# Nanobody against a PqqD family protein: replacements at an acidic, greasy helix face

The site in this target poses a mixed chemical problem. Acidic side chains sit close to a basic one, a greasy patch lies alongside them, and a pair of histidines marks one edge. A binder has to pair with the charges without burying any of them unpaired, and still cover the greasy surface. The target is a PqqD family protein from Holophagaceae, and the binder is a nanobody. Every structure and every outcome here is computed; nothing has been tested at the bench, so whether any design really binds is unknown.

Target sequence: MAGLSLDAFMALVPVQAVACERLEDGRAVLLRPKFTSPRLAWLQKRLPKPHFRVRLDVRGSFIWDAIDGRRTVREVVEAVRAGLGPEAEPVEERAVAFLHHLVSGRFVRLETPTIPAATRILES

Starting nanobody sequence: QVQLVESGGGLVQAEGSLRLSCLVSGDISPSGTLGWYRQAPGKQREFVARIFFLDLTDYADSVRGRFTISKDNSKKTLYLQMGSLQPEDTAVYYCRLLDFSEYWGQGTQVTVSS

Co-folded model of the target and the binder:
Amino acid sequence: MAGLSLDAFMALVPVQAVACERLEDGRAVLLRPKFTSPRLAWLQKRLPKPHFRVRLDVRGSFIWDAIDGRRTVREVVEAVRAGLGPEAEPVEERAVAFLHHLVSGRFVRLETPTIPAATRILES
Amino acid sequence: QVQLVESGGGLVQAEGSLRLSCLVSGDISPSGTLGWYRQAPGKQREFVARIFFLDLTDYADSVRGRFTISKDNSKKTLYLQMGSLQPEDTAVYYCRLLDFSEYWGQGTQVTVSS
């Protein structure tokens, strides 16, 4: 079975799936629950440290902030390119790798995009 | 220190197959992107295929459907299975790792005769 293609991944919409705190310098700290099953929610609430804490660097925090639940992966990559400039190159490759890592770690989930307005107009 | 060593190149007739291997050694990030690039004489190095993190793949249009990239994390080895080879595929093939830095192998020659 071939893996997911880059083109298919680029068309999906990333959505933040964990809570986030901020360091004083503005970098994000992602808070992934140690238990994700609803059956174990009562145990999760009772843990002294209920989350894995993952600190993002400056670039990772910028990418995280570009995930607004409306942009596709491609649009996130373009926002990152615009915001980080040429020092981020190869920005597509780096941002895609980072986003894929966040999806695999369940920090981000992927959704299919809403039908574009132009397509809806054509169908009416 | 990261090192990439390609192997598996050689001479093959058109429509033949080859499998290239790239052994990755050193301290590498598991989130790095591994890929294959090639350079024919007198041309610029061009992208062939890459695999992100776990299983997300991307191919140049010229090789899509003929080449398959894969990796075996336990062997720290990247593969390129090349099928339906044509003379236009003749090039030096390079393994690449993009992590915080960019690393290249020394290359392996693939020659496809008509």

Numbering is sequential along each chain, not an antibody scheme. In the starting model, the binder's CDR2 does much of the work. Arg50 forms salt bridges with the target's Glu92 and Glu93, Phe52 and Leu56 cover greasy residues including Leu6, Val96 and Phe9, and Phe53 rests against His100 and His101. In CDR3, Arg96 pairs with Glu93, while Leu98 lies against Pro90, Glu93 and Arg94. Each design below is compared with the baseline, the best design so far, and its replacements are kept only if it is predicted to be better.

## Arg96 to Asn

This replacement is in CDR3. Arg96 to Asn is likely a large setback. In the baseline, Arg96 makes a salt bridge with the target's Glu93. The model finds no dependable placement for the variant, so contacts for Asn96 can't be read. Asparagine is neutral, and the lost charge pairing probably matters. The baseline is unchanged.

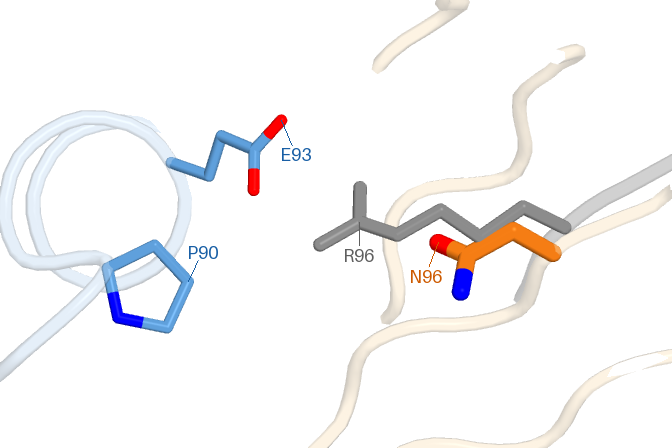
Close-up of Arg96 to Asn near the target's Pro90 and Glu93, with the old side chain in gray, the new one in orange and the target's residues in blue. These views use one predicted model apiece and draw its polar contacts as dashes; the discussion ignores those that don't recur across predictions.

## Leu98 to Asp

Also in CDR3, this replacement swaps a greasy side chain for an acidic one. Carrying Leu98 to Asp, the binder is predicted to attach to the target with about equal firmness. Leu98 packs against Pro90, Glu93 and Arg94; Asp98 instead forms a salt bridge with the target's Arg94 but sits near the like charge of Glu93. Arg50 no longer packs on Glu93, and Asp99 loses its backbone hydrogen bond to Arg94. The new salt bridge may roughly offset these costs. The design isn't an advance, so Leu98 stays.

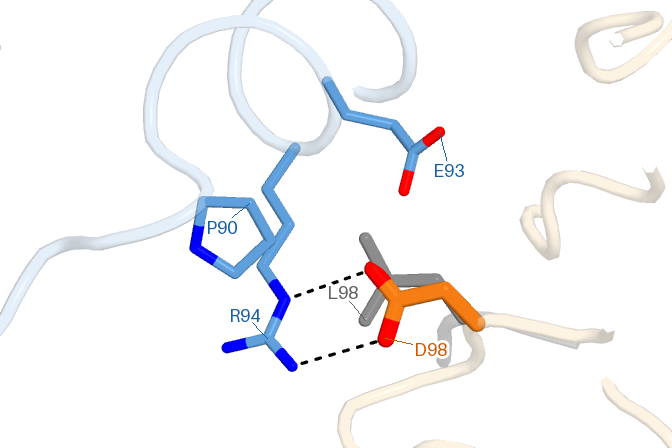
Close-up of Leu98 to Asp beside the target's Pro90, Glu93 and Arg94.

## Ser31 to Ala and Arg50 to Tyr

One replacement is in CDR1, the other in CDR2. Once the variant with both is considered, binding is expected to decrease greatly relative to the baseline. Ser31 rests on the target's His101, and Arg50 holds salt bridges with Glu92 and Glu93. The variant's position on the target is too uncertain to show what Ala31 and Tyr50 do. Tyrosine can't replace arginine's positive charge, which may contribute, but the pair was changed together and neither can be blamed alone. Both are dropped.

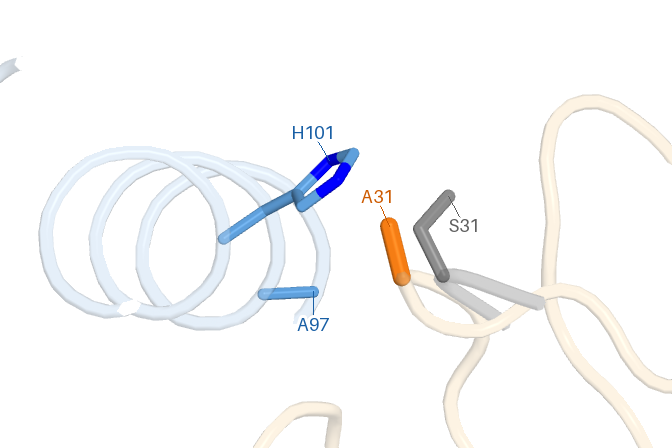
Close-up of Ser31 to Ala, with the variant laid onto the earlier design's pose, near the target's Ala97 and His101.

## Leu98 to Asn

Here Leu98 in CDR3 becomes polar but uncharged. For this variant, the binding affinity is predicted to decline sharply. The baseline leucine packs on the target's Pro90, Glu93 and Arg94, and no trustworthy contacts emerge for Asn98. Asparagine gives up the greasy surface without bringing the charge that lets Asp98 pair with Arg94, a likely reason for the difference between the two. Leu98 remains.

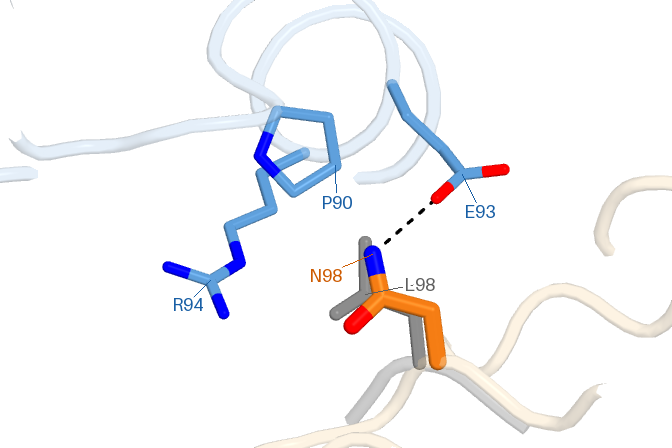
Close-up of Leu98 to Asn beside the target's Pro90, Glu93 and Arg94.

## Arg96 to Gln

Glutamine is longer than asparagine but just as neutral. Arg96 to Gln is likely a large setback. The salt bridge between Arg96 and the target's Glu93 is the contact at stake, and the model can't settle on a pose that would show what Gln96 does instead. The added length doesn't rescue the design, which suggests that charge is the missing ingredient. Arg96 is retained.

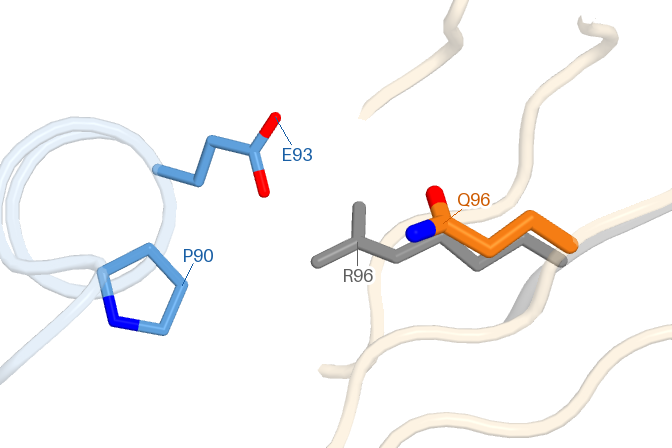
Close-up of Arg96 to Gln near the target's Pro90 and Glu93.

## Phe53 to Tyr and Leu56 to Phe

Both replacements are in CDR2. Carrying them together, the binder is predicted to attach to the target much less firmly. Phe53 packs on His100, His101 and Ser104, while Leu56 reaches Leu4, Ser5, Leu6, Phe9 and His100. The variant's interface is not modelled with confidence. Phenylalanine is bulkier than leucine, so crowding at position 56 is possible, but the two effects can't be separated. The baseline keeps both original residues.

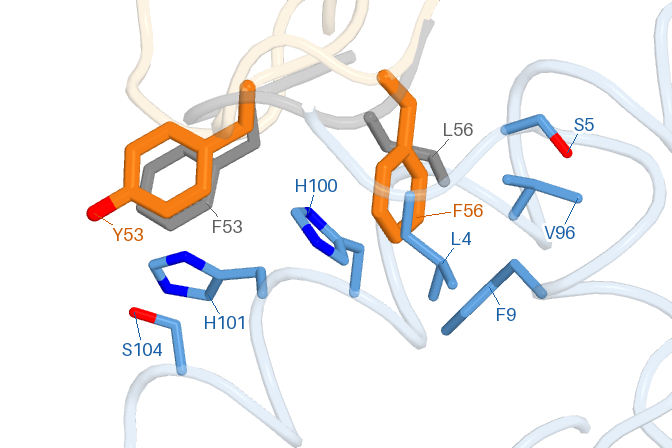
Close-up of Phe53 to Tyr and Leu56 to Phe among the target's Leu4, Ser5, Phe9, Val96, His100, His101 and Ser104.

## Phe53 to Ser and Arg96 to Gln

This design joins a CDR2 replacement to a CDR3 one. Once the variant is considered, binding is expected to decrease greatly relative to the baseline. Phe53's packing on His100, His101 and Ser104 and Arg96's salt bridge with Glu93 are both put at risk, and the new contacts can't be resolved. Since Arg96 to Gln alone is already predicted to be a large setback, this result says little about Ser53. Neither replacement is kept.

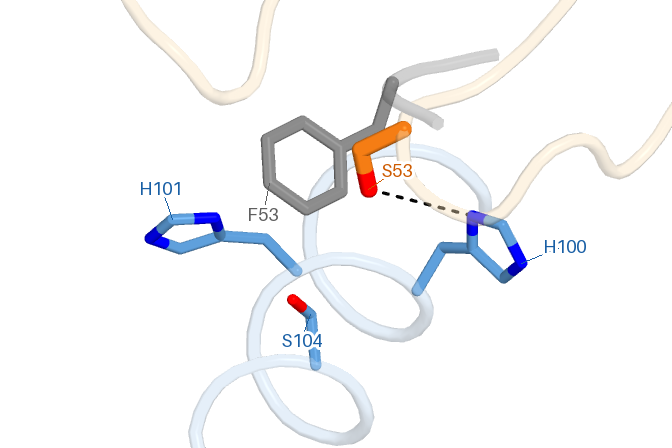
Close-up of Phe53 to Ser near the target's His100, His101 and Ser104.

## Asp58 to Glu

This CDR2 replacement keeps the negative charge and lengthens the side chain. For this variant, the binding affinity is predicted to decline. Both Asp58 and Glu58 pack on the target's Leu6, so the contacts don't explain the drop. The greater length may fit less well, though that is only a guess. Asp58 stays.

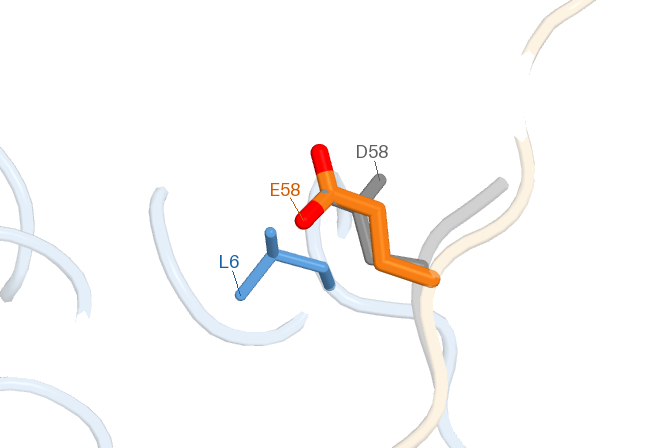
Close-up of Asp58 to Glu beside the target's Leu6.

## Arg50 to Phe and Asp55 to Met

Two charged CDR2 residues become greasy. The pair is likely a large setback. Arg50 forms salt bridges with Glu92 and Glu93, whereas Asp55 makes only slight contact with Gly3, Leu4 and His100. No reliable pose shows where Phe50 and Met55 go. Loss of arginine's charge opposite two acids is a plausible cause, but the joint change doesn't prove it. Both original residues remain.

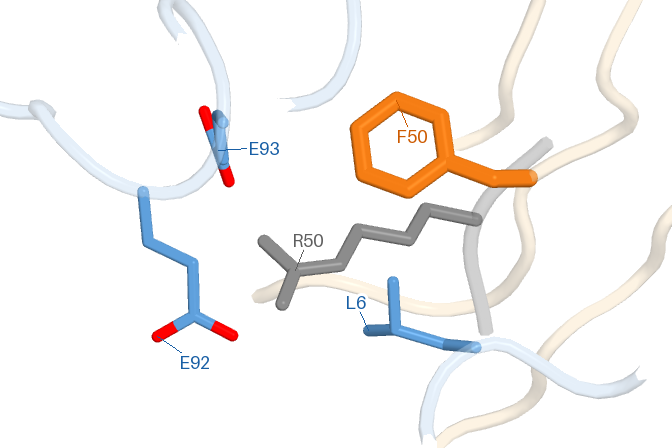
Close-up of Arg50 to Phe near the target's Leu6, Glu92 and Glu93.

## Phe52 to Lys

At the centre of CDR2, an aromatic side chain gives way to a charged one. Carrying Phe52 to Lys, the binder is predicted to attach to the target much less firmly. Phe52 packs on Leu6, Glu93, Val96 and Ala97, and the model is too unsure of the variant to define contacts for Lys52. Despite the nearby glutamate, a charged lysine probably suits this mostly greasy surroundings poorly. Phe52 stays in the baseline.

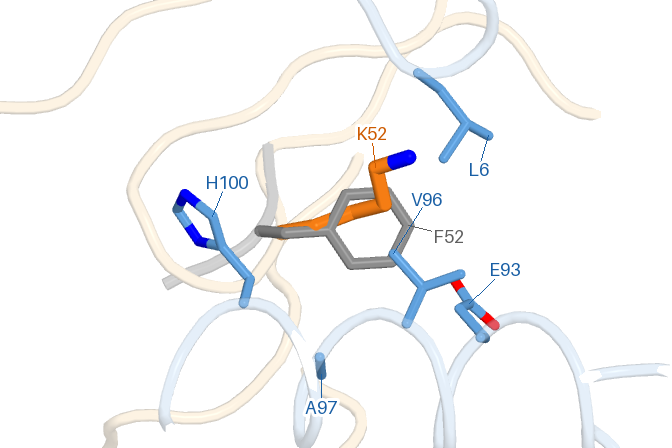
Close-up of Phe52 to Lys, with the variant laid onto the earlier design's pose, near the target's Leu6, Glu93, Val96, Ala97 and His100.

## Arg96 to His

Histidine is aromatic and only partly charged near neutral pH. Once Arg96 to His is considered, binding is expected to decrease greatly relative to the baseline. Arg96 again gives up its salt bridge with the target's Glu93, and His96 has no clearly modelled role in its place. Its weaker, less dependable positive charge may be too little here. Arg96 is kept.

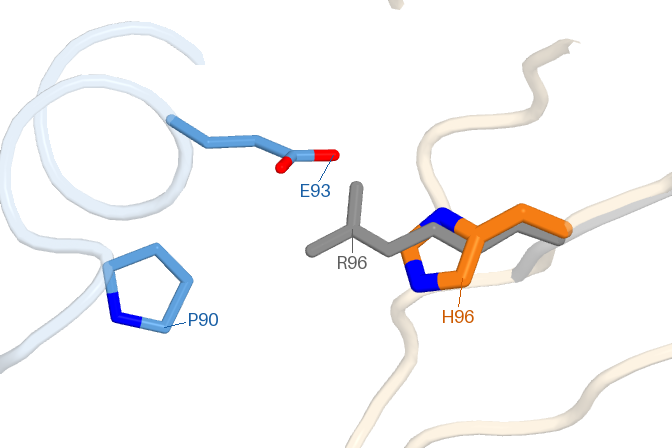
Close-up of Arg96 to His near the target's Pro90 and Glu93.

## Phe53 to His and Leu98 to His

One histidine enters CDR2 and another CDR3. For this variant, the binding affinity is predicted to decline sharply. Phe53 packs on His100, His101 and Ser104, and Leu98 on Pro90, Glu93 and Arg94. How either new histidine meets the target remains unclear. Both replacements give up greasy character, which may hurt, but their shares can't be told apart. Neither is carried forward.

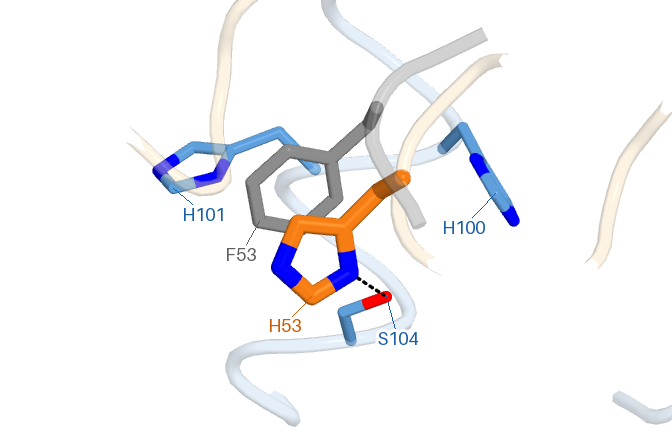
Close-up of Phe53 to His near the target's His100, His101 and Ser104.

## Arg96 to Ile

This replacement makes position 96 fully greasy. Arg96 to Ile is likely a large setback. Isoleucine can't form the salt bridge that Arg96 makes with the target's Glu93, and the model offers no firm alternative contact. Like the other replacements at this position, it lacks arginine's full positive charge. The baseline still carries Arg96.

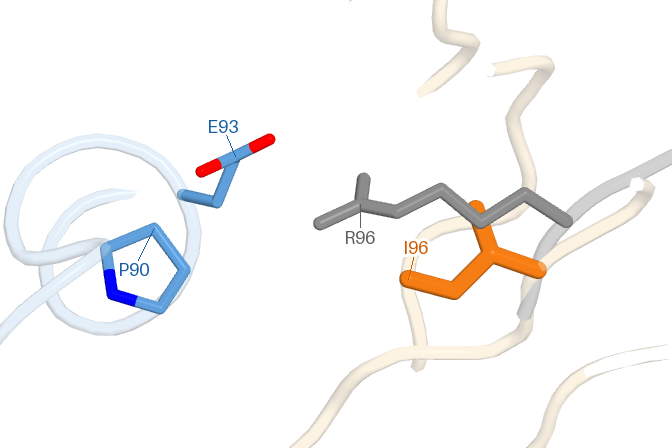
Close-up of Arg96 to Ile near the target's Pro90 and Glu93.

## Asp58 to Arg

Here the charge at position 58 in CDR2 is reversed and the side chain grows. Carrying Asp58 to Arg, the binder is predicted to attach to the target much less firmly. Asp58 packs on the target's Leu6, but the variant's own contacts can't be trusted. Its larger size may be a problem, as it may be for Glu58; the charge reversal could add to it. Asp58 remains.

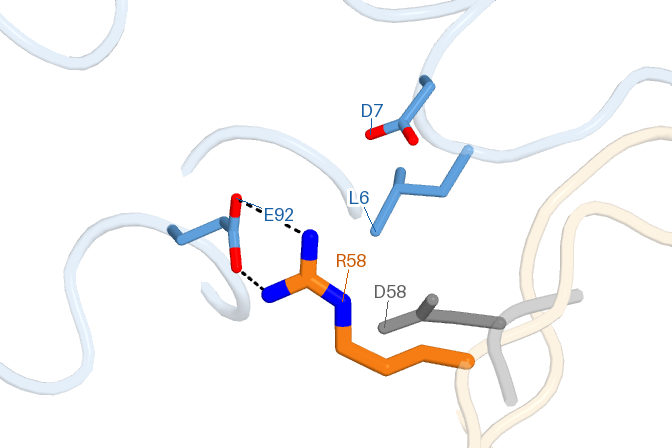
Close-up of Asp58 to Arg near the target's Leu6, Asp7 and Glu92.

## Ser31 to Ile and Phe53 to Ser

A CDR1 residue becomes greasy while a CDR2 residue becomes small and polar. Once the variant with both is considered, binding is expected to increase relative to the baseline. Ser31 packs on the target's His101; Ile31 packs on both Phe98 and His101. Phe53's packing on His100, His101 and Ser104 gives way to a hydrogen bond from Ser53 to His100. Greasy contact at one position and polar contact at the other may both help, but their contributions aren't separated. Ile31 and Ser53 enter the new baseline.

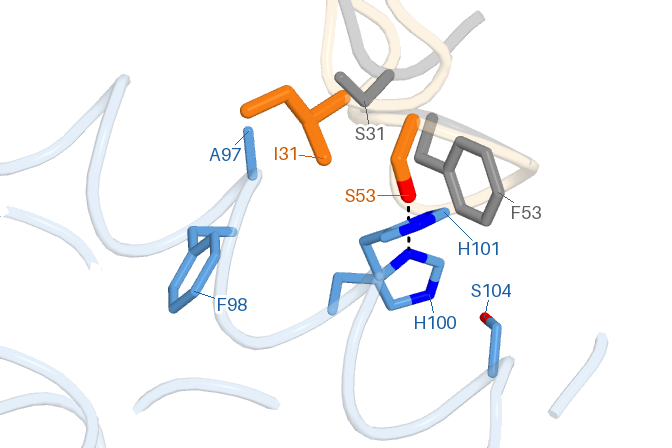
Close-up of Ser31 to Ile and Phe53 to Ser near the target's Ala97, Phe98, His100, His101 and Ser104.

## Leu98 to Phe

Added to Ile31 and Ser53, this CDR3 replacement exchanges one greasy side chain for a larger aromatic one. For this variant, the binding affinity is predicted to decline. Phe98 in the binder touches the same target residues as Leu98: Pro90, Glu93 and Arg94. Elsewhere, Arg50 gains a salt bridge with Glu92 but loses packing on Glu93, and Asp99 loses its backbone hydrogen bond to Arg94. The extra bulk may disturb these neighbours. Leu98 stays.

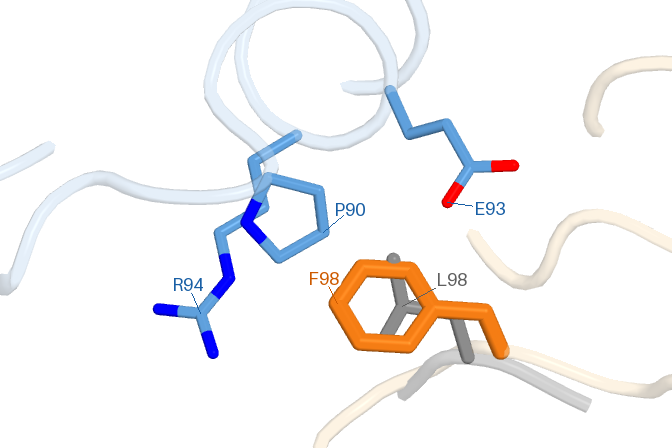
Close-up of Leu98 to Phe beside the target's Pro90, Glu93 and Arg94.

## Phe52 to Trp

This CDR2 replacement keeps an aromatic side chain but makes it larger. Phe52 to Trp is likely an improvement. Trp52 keeps the packing on Leu6, Glu93, Val96 and Ala97, and its side chain adds a hydrogen bond to the backbone of Glu93. Arg50 gains a salt bridge with Glu92, while Pro30's backbone and Ser53 each gain a hydrogen bond to His101. Thr33 loses its packing on Glu93. Tryptophan's mix of greasy surface and a polar group plausibly suits this spot. Trp52 joins Ile31 and Ser53 in the new baseline.

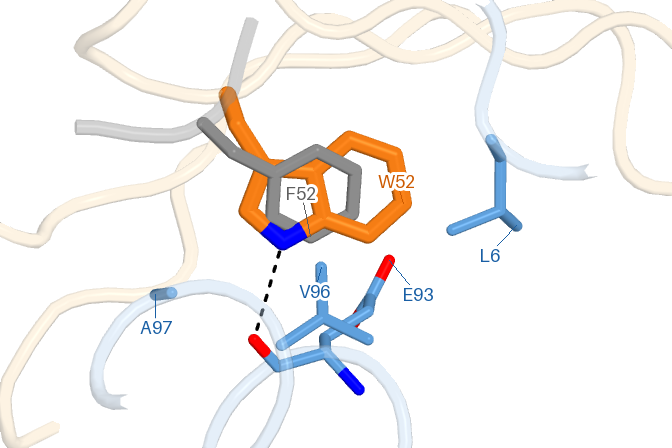
Close-up of Phe52 to Trp near the target's Leu6, Glu93, Val96 and Ala97.

## Thr33 to Val

In CDR1, a hydroxyl-bearing side chain becomes a greasy one of similar size. Carrying Thr33 to Val, the binder is predicted to attach to the target more firmly. Thr33 has only marginal contact with Glu93 in the baseline, whereas Val33 packs on it. Ile31 loses its packing on His101, and Phe100 loses its backbone hydrogen bond to Arg94. The better packing at position 33 may outweigh those losses, though the contacts alone don't settle it. Val33 is kept.

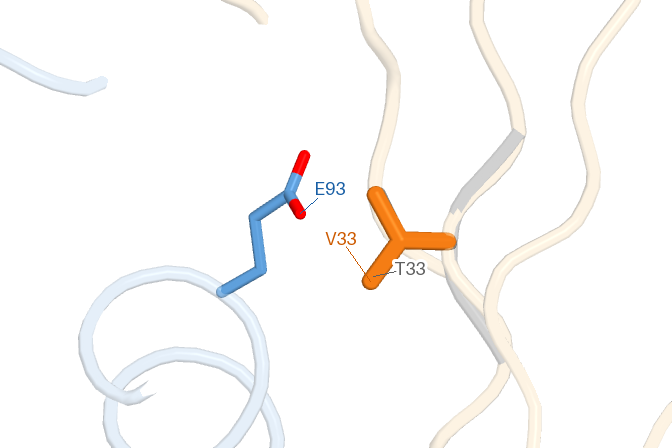
Close-up of Thr33 to Val beside the target's Glu93.

## The resulting design

The overall best design carries Ser31 to Ile, Thr33 to Val, Phe52 to Trp and Phe53 to Ser. It is predicted to bind far better than the starting nanobody, through a confidently modelled interface.

Final nanobody sequence: QVQLVESGGGLVQAEGSLRLSCLVSGDISPIGVLGWYRQAPGKQREFVARIWSLDLTDYADSVRGRFTISKDNSKKTLYLQMGSLQPEDTAVYYCRLLDFSEYWGQGTQVTVSS

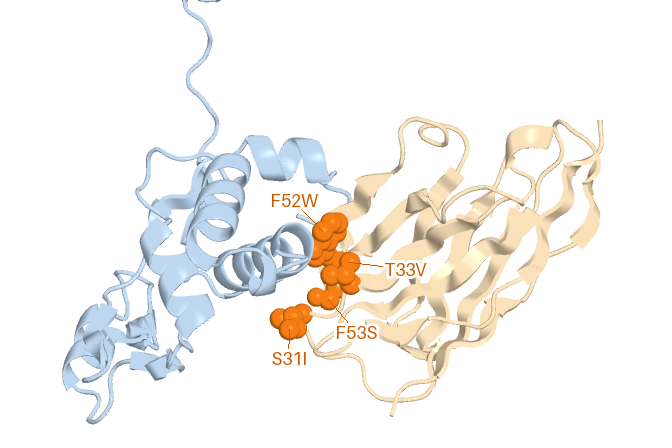
The whole final complex, with the target in pale blue, the binder in pale orange and the side chains that differ from the start as orange spheres.

## What this target wants from a binder

The predictions favor a positive charge facing the acidic pair. Arginine at position 96 is the clearest case: Asn, Gln, His and Ile are each predicted to be large setbacks on their own. Arg50 bridges Glu92 and Glu93 in the final model and looks worth keeping, but its replacements were only tried alongside others.

Position 52 favors a large aromatic side chain against Leu6, Val96 and Ala97, with tryptophan ahead of phenylalanine and lysine best avoided. Position 33 favors valine over threonine. Position 98 favors leucine: phenylalanine is predicted to be worse, asparagine much worse, and aspartate about level, probably because it can pair with Arg94. Position 58 favors aspartate over the longer glutamate and arginine.

Near the histidines, isoleucine at 31 with serine at 53 is favored as a pair; which one matters more is open. Leu56 covers Leu4, Phe9 and His100 in the final model, but its only replacement came with another, so the case for keeping it is suggestive. Overall, the predictions favor matching charge with opposite charge, keeping the greasy centre greasy, and being wary of extra bulk at positions 58 and 98.